# Reshaping a minibinder against an S-protein homolog

The target is an S-protein homolog from Lamiales: MHAMKTHNSKILGSILILIYLTNTHARVHVQIMNQLEFGRRMSVHCRSREDDLQYQILETGSAVEWNFKVNFFRTTLFYCDVQWENSNWYHFDAYDARRDYRRCKSLCRWMISKEGSLYGYDEDLGFWKMFPLRPSTTTT

The starting binder has 64 residues: MKTVRIVDADGFFSARELRESFESFLRLFLKAQREGNEERSEKLLREFLAQFELFLRSQRRRQQ

Predicted structure:
Amino acid sequence: MHAMKTHNSKILGSILILIYLTNTHARVHVQIMNQLEFGRRMSVHCRSREDDLQYQILETGSAVEWNFKVNFFRTTLFYCDVQWENSNWYHFDAYDARRDYRRCKSLCRWMISKEGSLYGYDEDLGFWKMFPLRPSTTTT
Amino acid sequence: MKTVRIVDADGFFSARELRESFESFLRLFLKAQREGNEERSEKLLREFLAQFELFLRSQRRRQQ
Repeated sequence: MHAMKTHNSKILGSILILIYLTNTHARVHVQIMNQLEFGRRMSVHCRSREDDLQYQILETGSAVEWNFKVNFFRTTLFYCDVQWENSNWYHFDAYDARRDYRRCKSLCRWMISKEGSLYGYDEDLGFWKMFPLRPSTTTT
Repeated sequence: MKTVRIVDADGFFSARELRESFESFLRLFLKAQREGNEERSEKLLREFLAQFELFLRSQRRRQQ
């Protein structure tokens, strides 16, 4: 009785802490801004394993925004493809829980600059950083 | 199912944020210069100038 009661209390305490941690994780918001010059529109298509956010068309100065809850195992990934007039389709990971949990805690801001370069705001640095923007993989 | 929204992003470009970004830029730039890393120095400068241009465009739009 005593040993089982003590073990149950420690196990229950650990379980409650884990449940609490997973249930109290704040939601993350992601934004992708179109800052292209010449008023060019940008098509954006973001997906995760569970969600397809559909194609969105962004005017310059507008952003697409969505939010989600990051699970305790930090497996959440959103990837996006973007395209504007006379460009190829380009690909980047808009949220990768392993990469981004320090870089952006509650608001992950991205922009496509006037020249078509990808910038992401880094909260640890307090600064916009350039990220790779690769042509979307075309499989044969 | 998650829903997306289209929002106006101009509200994120303030003089305060620009000043903070300049301070971070300067710190990182000077570090890259001390390390002799010209490629990183050039990238940092490009990154800051892109943010500075966005700030200027947002100010012009507000002035009408």

The site is built mostly from β-strands. Binder strand 1 pairs with the target backbone at G61, A63 and E65, while the loop before it lies against target D51, L53 and F68. The binder's two helices cover a neighbouring surface that includes target M111, Y119, F127 and W128.

All structures and binding effects here are computed, so however plausible, they remain predictions. Each round makes substitutions in the best design so far, called the template.

## Round 1: Q51N

Shortening Q51 to asparagine in helix 2 is predicted to boost binding. Both amides rest against target W128, but N51 also hydrogen-bonds to its backbone, and binder L54 joins the contact with W128. The shorter side chain probably places its amide at a better distance, outweighing losses such as the salt bridge from binder E17 to target R109. Q51N is carried forward.

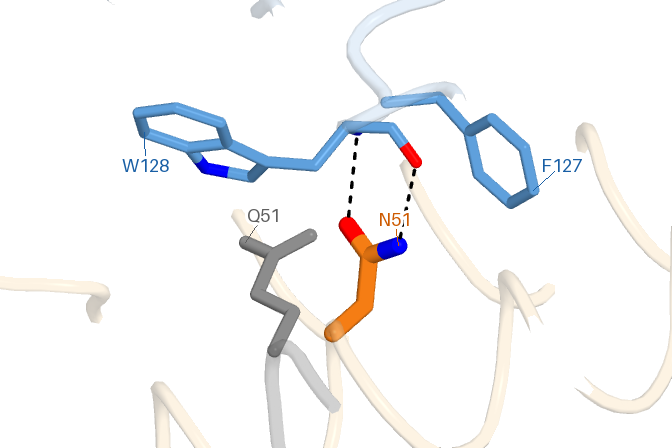
Q51N beside target F127 and W128, with the old side chain in gray, the new one in orange and target residues in blue. Throughout, dashed lines are the polar contacts of just the one model drawn; only those that persist from model to model count as bonds in the text.

## Round 2: I6S, N51W and R57T

Together, I6S, N51W and R57T are predicted to diminish binding sharply. In the template, strand residue I6 nestles against target L58 and V64, while N51 and R57 in helix 2 hydrogen-bond to target W128 and Q35, respectively. The variant cannot be placed reliably. Lost hydrophobic surface, crowding by tryptophan and threonine's short reach could each contribute.

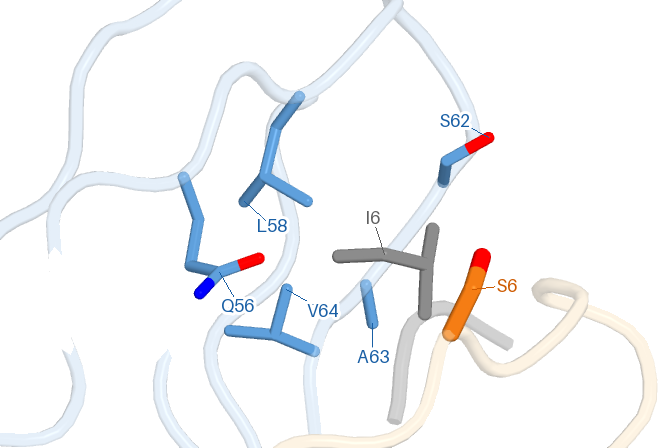
I6S with target Q56, L58 and V64.

## Round 3: A9S, L28M and N51E

The combination of A9S, L28M and N51E is predicted to be harmful. On the binder strand, S9 adds a hydrogen bond to the backbone of target G61, and in helix 1, M28 meets target F127 where leucine met L125. Binder E51 still hydrogen-bonds to target W128, but no longer to its backbone. That loss is a plausible cause, since a carboxylate lacks the amide's donor group, though this round does not isolate it.

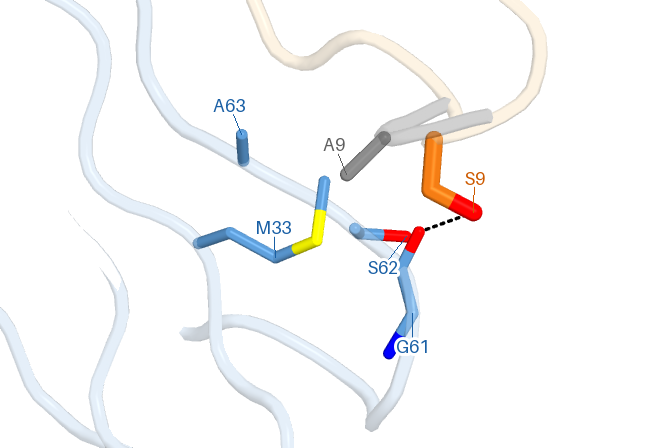
A9S with target M33, G61, S62 and A63.

## Round 4: R5Q

R5Q, in strand 1, is predicted to be harmless but no improvement, so the template keeps arginine. Either residue pairs with target E65 through the main chain, an interaction that needs no particular side chain and probably explains the tolerance.

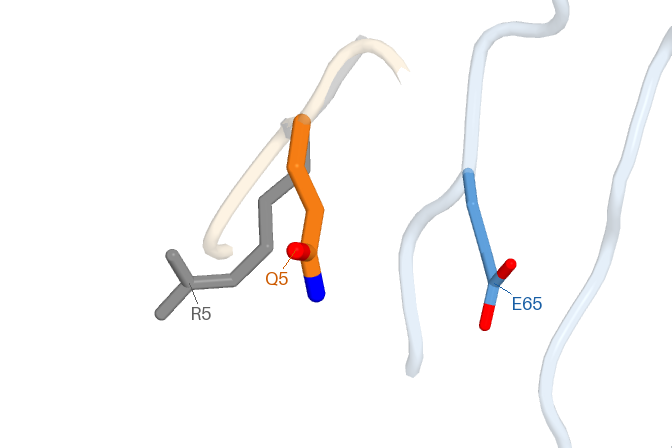
R5Q opposite target E65.

## Round 5: A9G

Predicted binding is essentially unchanged by A9G. Removing the methyl group costs this strand position its contacts with target M33 and S62, but the backbone bond to target G61 survives. Binder F12 gains contacts with target Q31, M33 and R109, which may compensate. The template retains A9.

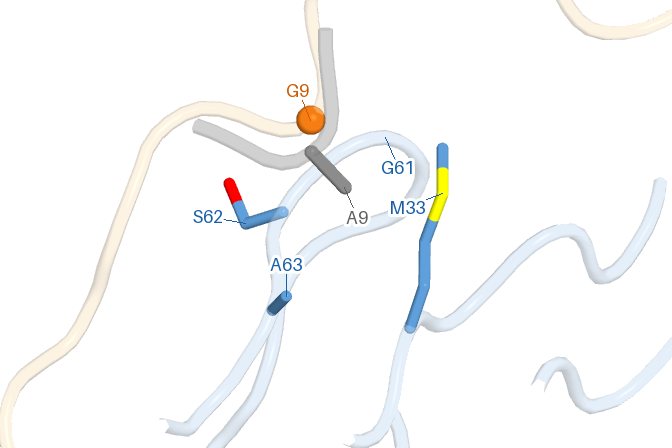
A9G near target M33, G61 and S62.

## Round 6: V7Q, L28E and F48K

V7Q, L28E and F48K are jointly predicted to be very harmful, and no dependable complex emerges. In the template, V7 pairs with and leans on target A63, L28 touches target L125, and F48 in helix 2 has no lasting target contact. Making all three polar or charged may weaken both the interface and the binder's own hydrophobic core.

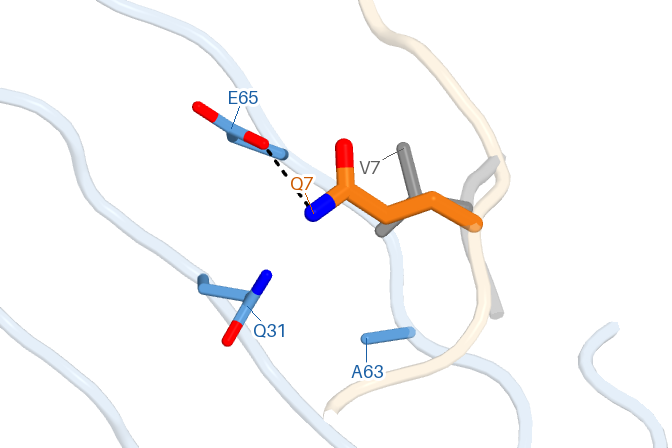
V7Q with target Q31, A63 and E65.

## Round 7: V4N, S21L and E47W

Introducing V4N, S21L and E47W is predicted to diminish binding greatly. The template's loop residue V4 sits against target L53 and Q56, S21 in helix 1 grazes target G126 and F127, and E47 in helix 2 hydrogen-bonds to the backbone of target M130. The variant's placement is uncertain, but it may suffer from losing a nonpolar contact while adding bulk where the helices approach the target.

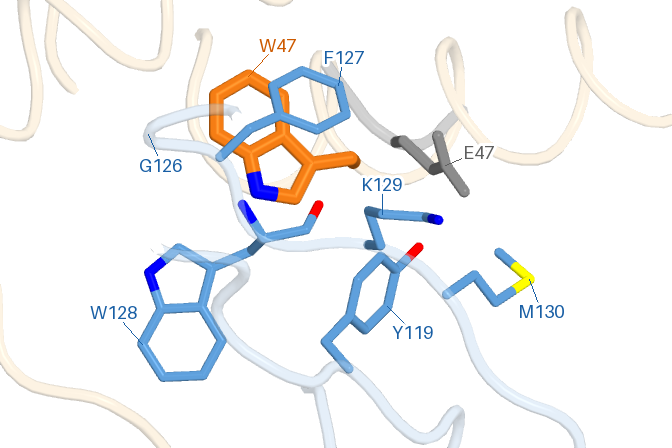
E47W near target F127, K129 and M130, with the variant laid onto the earlier design's pose.

## Round 8: S24F and K43Y

The pair S24F and K43Y is predicted to be severely harmful. In the template, S24 in helix 1 hydrogen-bonds to the backbone of target L125, whereas K43 in helix 2 only brushes target M130. A phenyl ring cannot make that bond and may not fit, but with two substitutions and no trustworthy bound structure, this remains a guess.

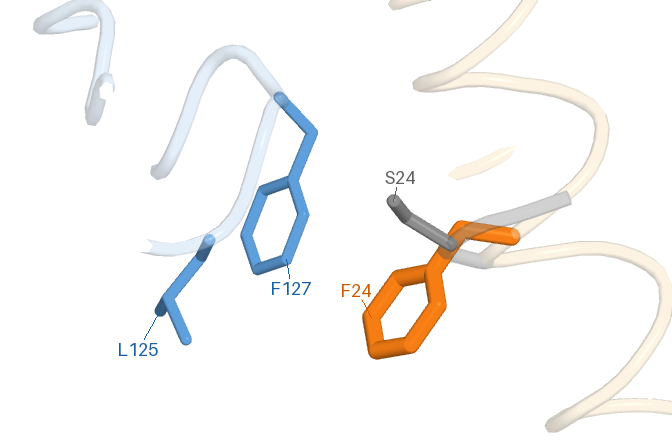
S24F beside target L125 and F127.

## Round 9: N51V

On its own, N51V is predicted to diminish binding. Valine still lies against target W128, but its side chain cannot hydrogen-bond to the backbone there, and binder L54 loses its contact with W128. As with the original glutamine, touching the tryptophan seems to be worth less than also engaging its backbone. N51 stays.

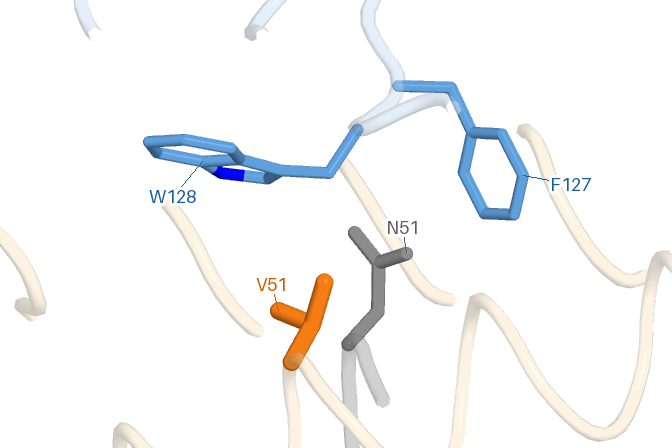
N51V beside target F127 and W128.

## Round 10: E20R and E23R

Two charge reversals in helix 1, E20R and E23R, are predicted to be helpful. Neither glutamate has a stable partner on the target. Binder R20 now reaches the backbone of target E123 and lies over G126, while binder R23 stays unengaged. The new contact points to R20, although both substitutions could ease repulsion from the acidic target loop around E123 and D124. Both enter the template.

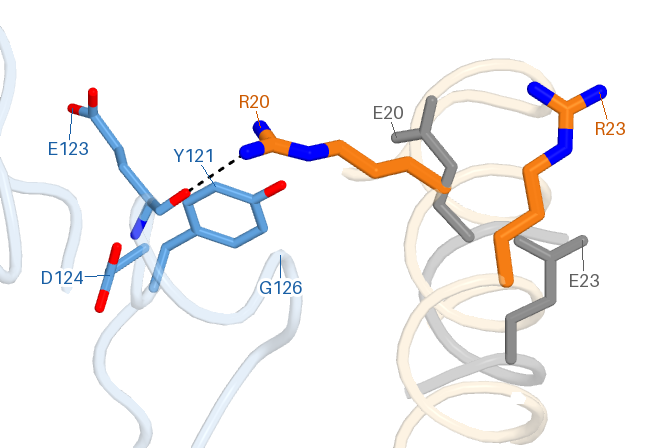
E20R and E23R with target Y121, E123, D124 and G126.

## Round 11: R20K and R61S

R20K with R61S is predicted to be neutral, and neither is adopted. Binder K20 reproduces arginine's contacts with target E123 and G126, suggesting that either long, positive side chain serves. Near the end of helix 2, S61 gives up the hydrogen bond to target Q35 at little apparent cost.

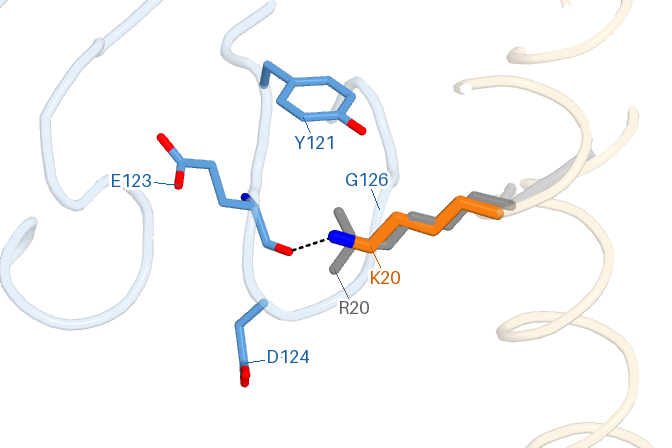
R20K near target E123, D124 and G126.

## Round 12: M1L, D8Y and E53M

Combining M1L, D8Y and E53M is predicted to diminish binding. At the binder's N-terminus, methionine contacts target D51, N67, F68 and F78, whereas leucine merely skims D51 and D52. In helix 2, M53 forfeits a salt bridge with target K114. Strand position 8 hardly reaches target G61 with either residue, so the other two substitutions are the likelier causes.

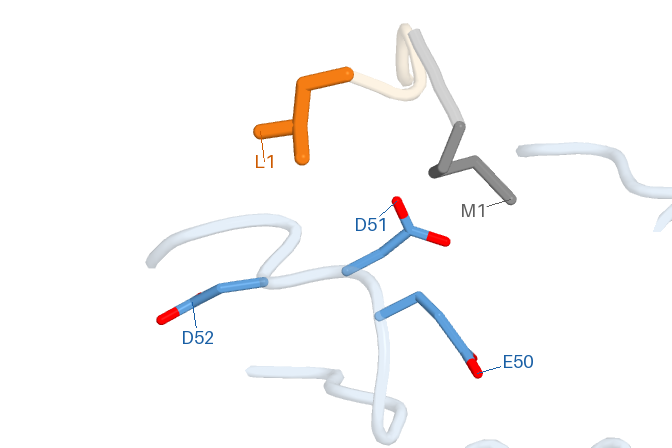
M1L near target E50, D51 and D52, with the old binder laid onto the new pose.

## Round 13: A9F, F12L and N51V

A9F, F12L and N51V together are predicted to be strongly harmful, leaving no credible binding mode. In the template, A9 and loop residue F12 both contact target M33, and F12 also reaches target Q35 and M111. Enlarging one while shrinking the other may spoil that fit. N51V, already unfavorable alone, also removes the amide that bonds to target W128.

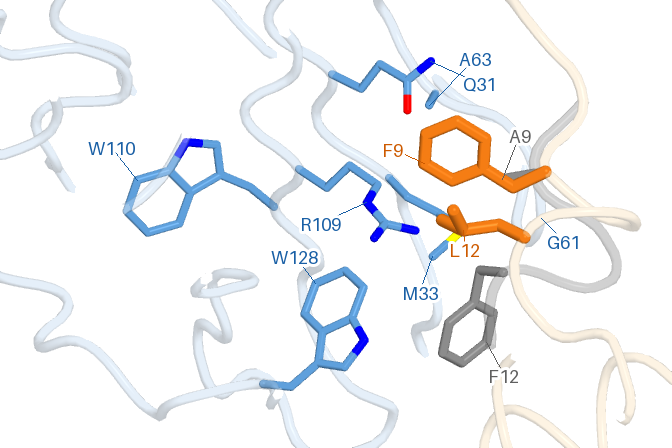
A9F and F12L with target M33, G61, R109 and W128.

## Round 14: A9V, E47R and A50I

The set A9V, E47R and A50I is predicted to boost binding, and all three are kept. Their own contacts explain little: V9 retains target M33 and G61 but loses S62, R47 rests on target F127 as glutamate did, and I50 in helix 2 remains at the fringe of target Y119. The benefit may be indirect, since binder R5, D8 and F12 gain interactions with target E65, S62 and W128, respectively, though binder E53 loses its salt bridge.

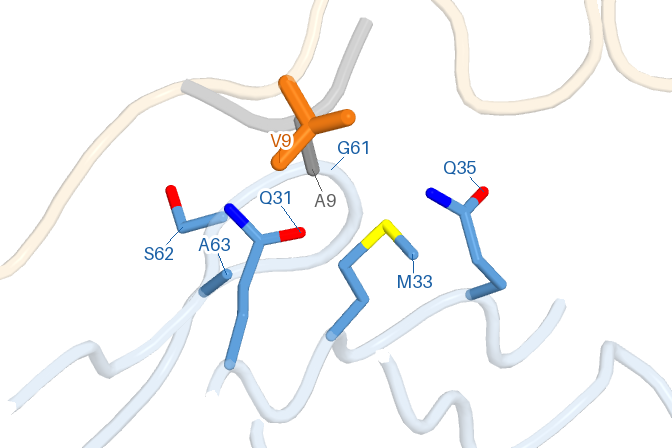
A9V with target Q31, M33, G61 and S62.

## Round 15: F25L

In helix 1, F25L is predicted to be harmless, without improving on the template. Leucine meets target F127 just as phenylalanine does, and binder L28 also comes into contact with that ring. Hydrophobic surface appears sufficient here, whether aromatic or not. F25 remains.

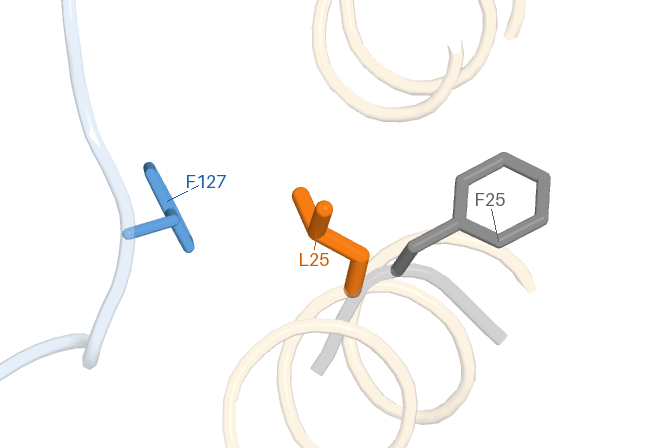
F25L beside target F127.

## Round 16: N51H

The single substitution N51H is predicted to diminish binding markedly. Asparagine lies against target F127 and W128 and bonds to the W128 backbone, but histidine makes only glancing contact with target Y121 and W128. Binder D8 and F12 also lose hydrogen bonds. The larger, rigid ring probably cannot reproduce the amide's geometry, despite being able to hydrogen-bond.

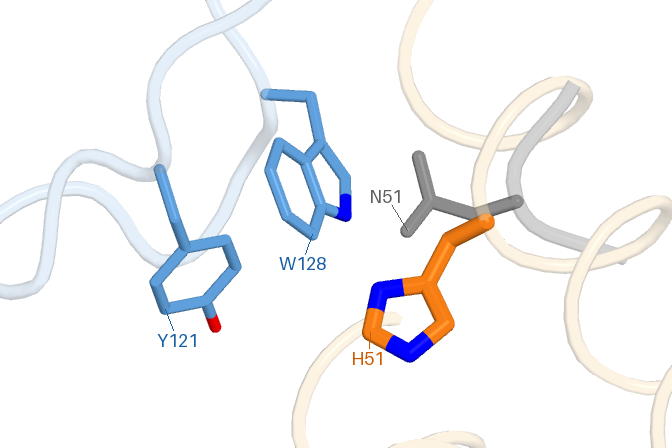
N51H near target Y121 and W128, with the old binder laid onto the new pose.

## Round 17: K2I, S24N and R60A

Taken together, K2I, S24N and R60A are predicted to be helpful. In the N-terminal loop, I2 gives up lysine's salt bridge with target D51 and its contact with F68, but gains target L53, W66 and F78, a nonpolar patch well suited to isoleucine. Binder N24 preserves the bond to the backbone of target L125 while losing touch with F127, and position 60 in helix 2 has no consistent partner either way. I2 is the likeliest contributor, though it is not tested alone. All three join the template.

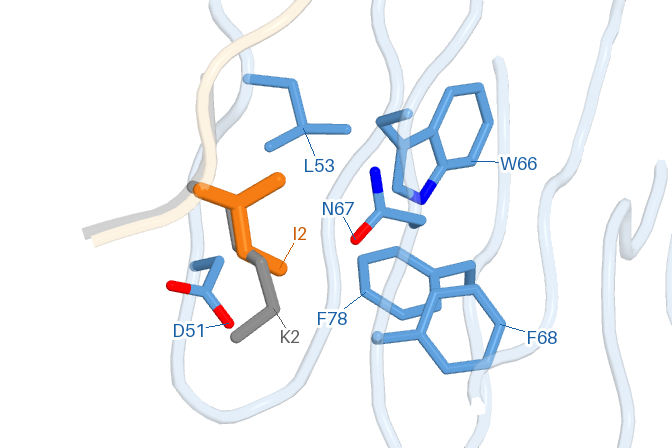
K2I among target D51, L53, W66, F68 and F78.

## Round 18: R5Y and R61I

Pairing R5Y with R61I is predicted to be harmful, so the template stands. Binder Y5 maintains the main-chain bond to target E65. Binder I61 touches target Q35 and T60 but loses arginine's hydrogen bonds to Q35. Because round 11 tolerates serine here, that loss is an incomplete explanation. The disappearance of bonds from binder V9 to target G61 and from binder R20 to target D124 may also matter.

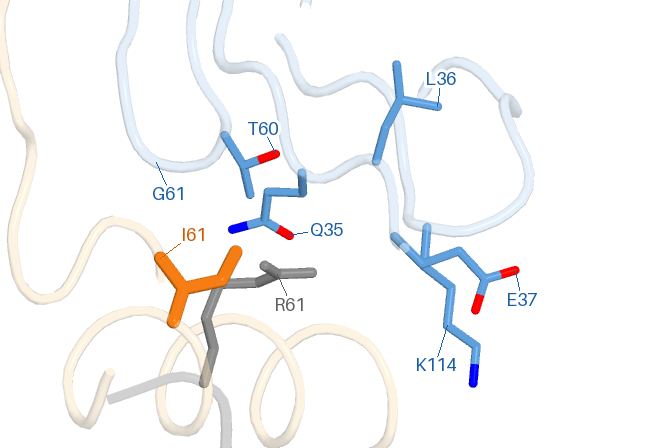
R61I with target Q35, E37 and T60.

## The resulting design

The best design overall comes from round 17: MITVRIVDVDGFFSARELRRSFRNFLRLFLKAQREGNEERSEKLLRRFLINFELFLRSQARRQQ

It carries K2I, A9V, E20R, E23R, S24N, E47R, A50I, Q51N and R60A, and is predicted to bind far better than the starting design.

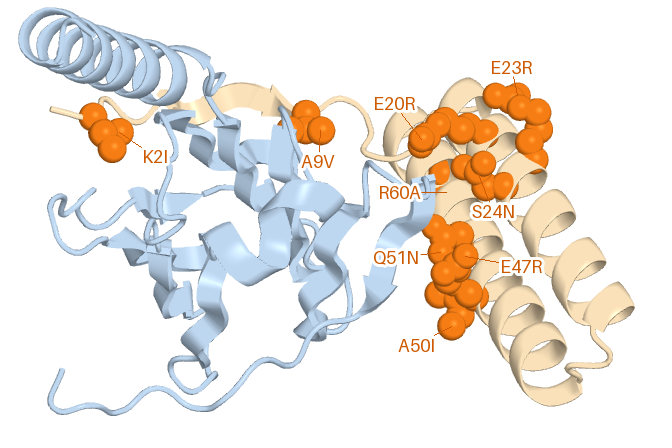
The final complex, with the target in pale blue, the binder in pale orange and side chains that differ from the start as orange spheres.

## What this target wants from a binder

The predictions favor a strand whose positions 5, 7 and 9 pair with the backbone of target E65, A63 and G61. Nonpolar binder side chains accompany it: I2 against target L53, W66 and F78, V4 and I6 around target V64, and a residue about valine's size or smaller at 9. Just beyond, binder F12 spans target M33, M111 and W128.

On the helices, the clearest preference is asparagine at 51, bonded to the backbone of target W128, with hydrophobic binder L54 alongside. Glutamine, valine and especially histidine fare worse at 51. The favored designs also have arginine or lysine at 20 facing the target's acidic loop, a compact polar residue at 24 for the backbone of target L125, and phenylalanine or leucine at 25.

The predictions argue against replacing N51. Less certainly, since the evidence comes from combined substitutions, they also disfavor polar residues at binder positions 4, 6 and 7, large rings at 9, 24 and 47, and giving up the contacts of M1 or F12.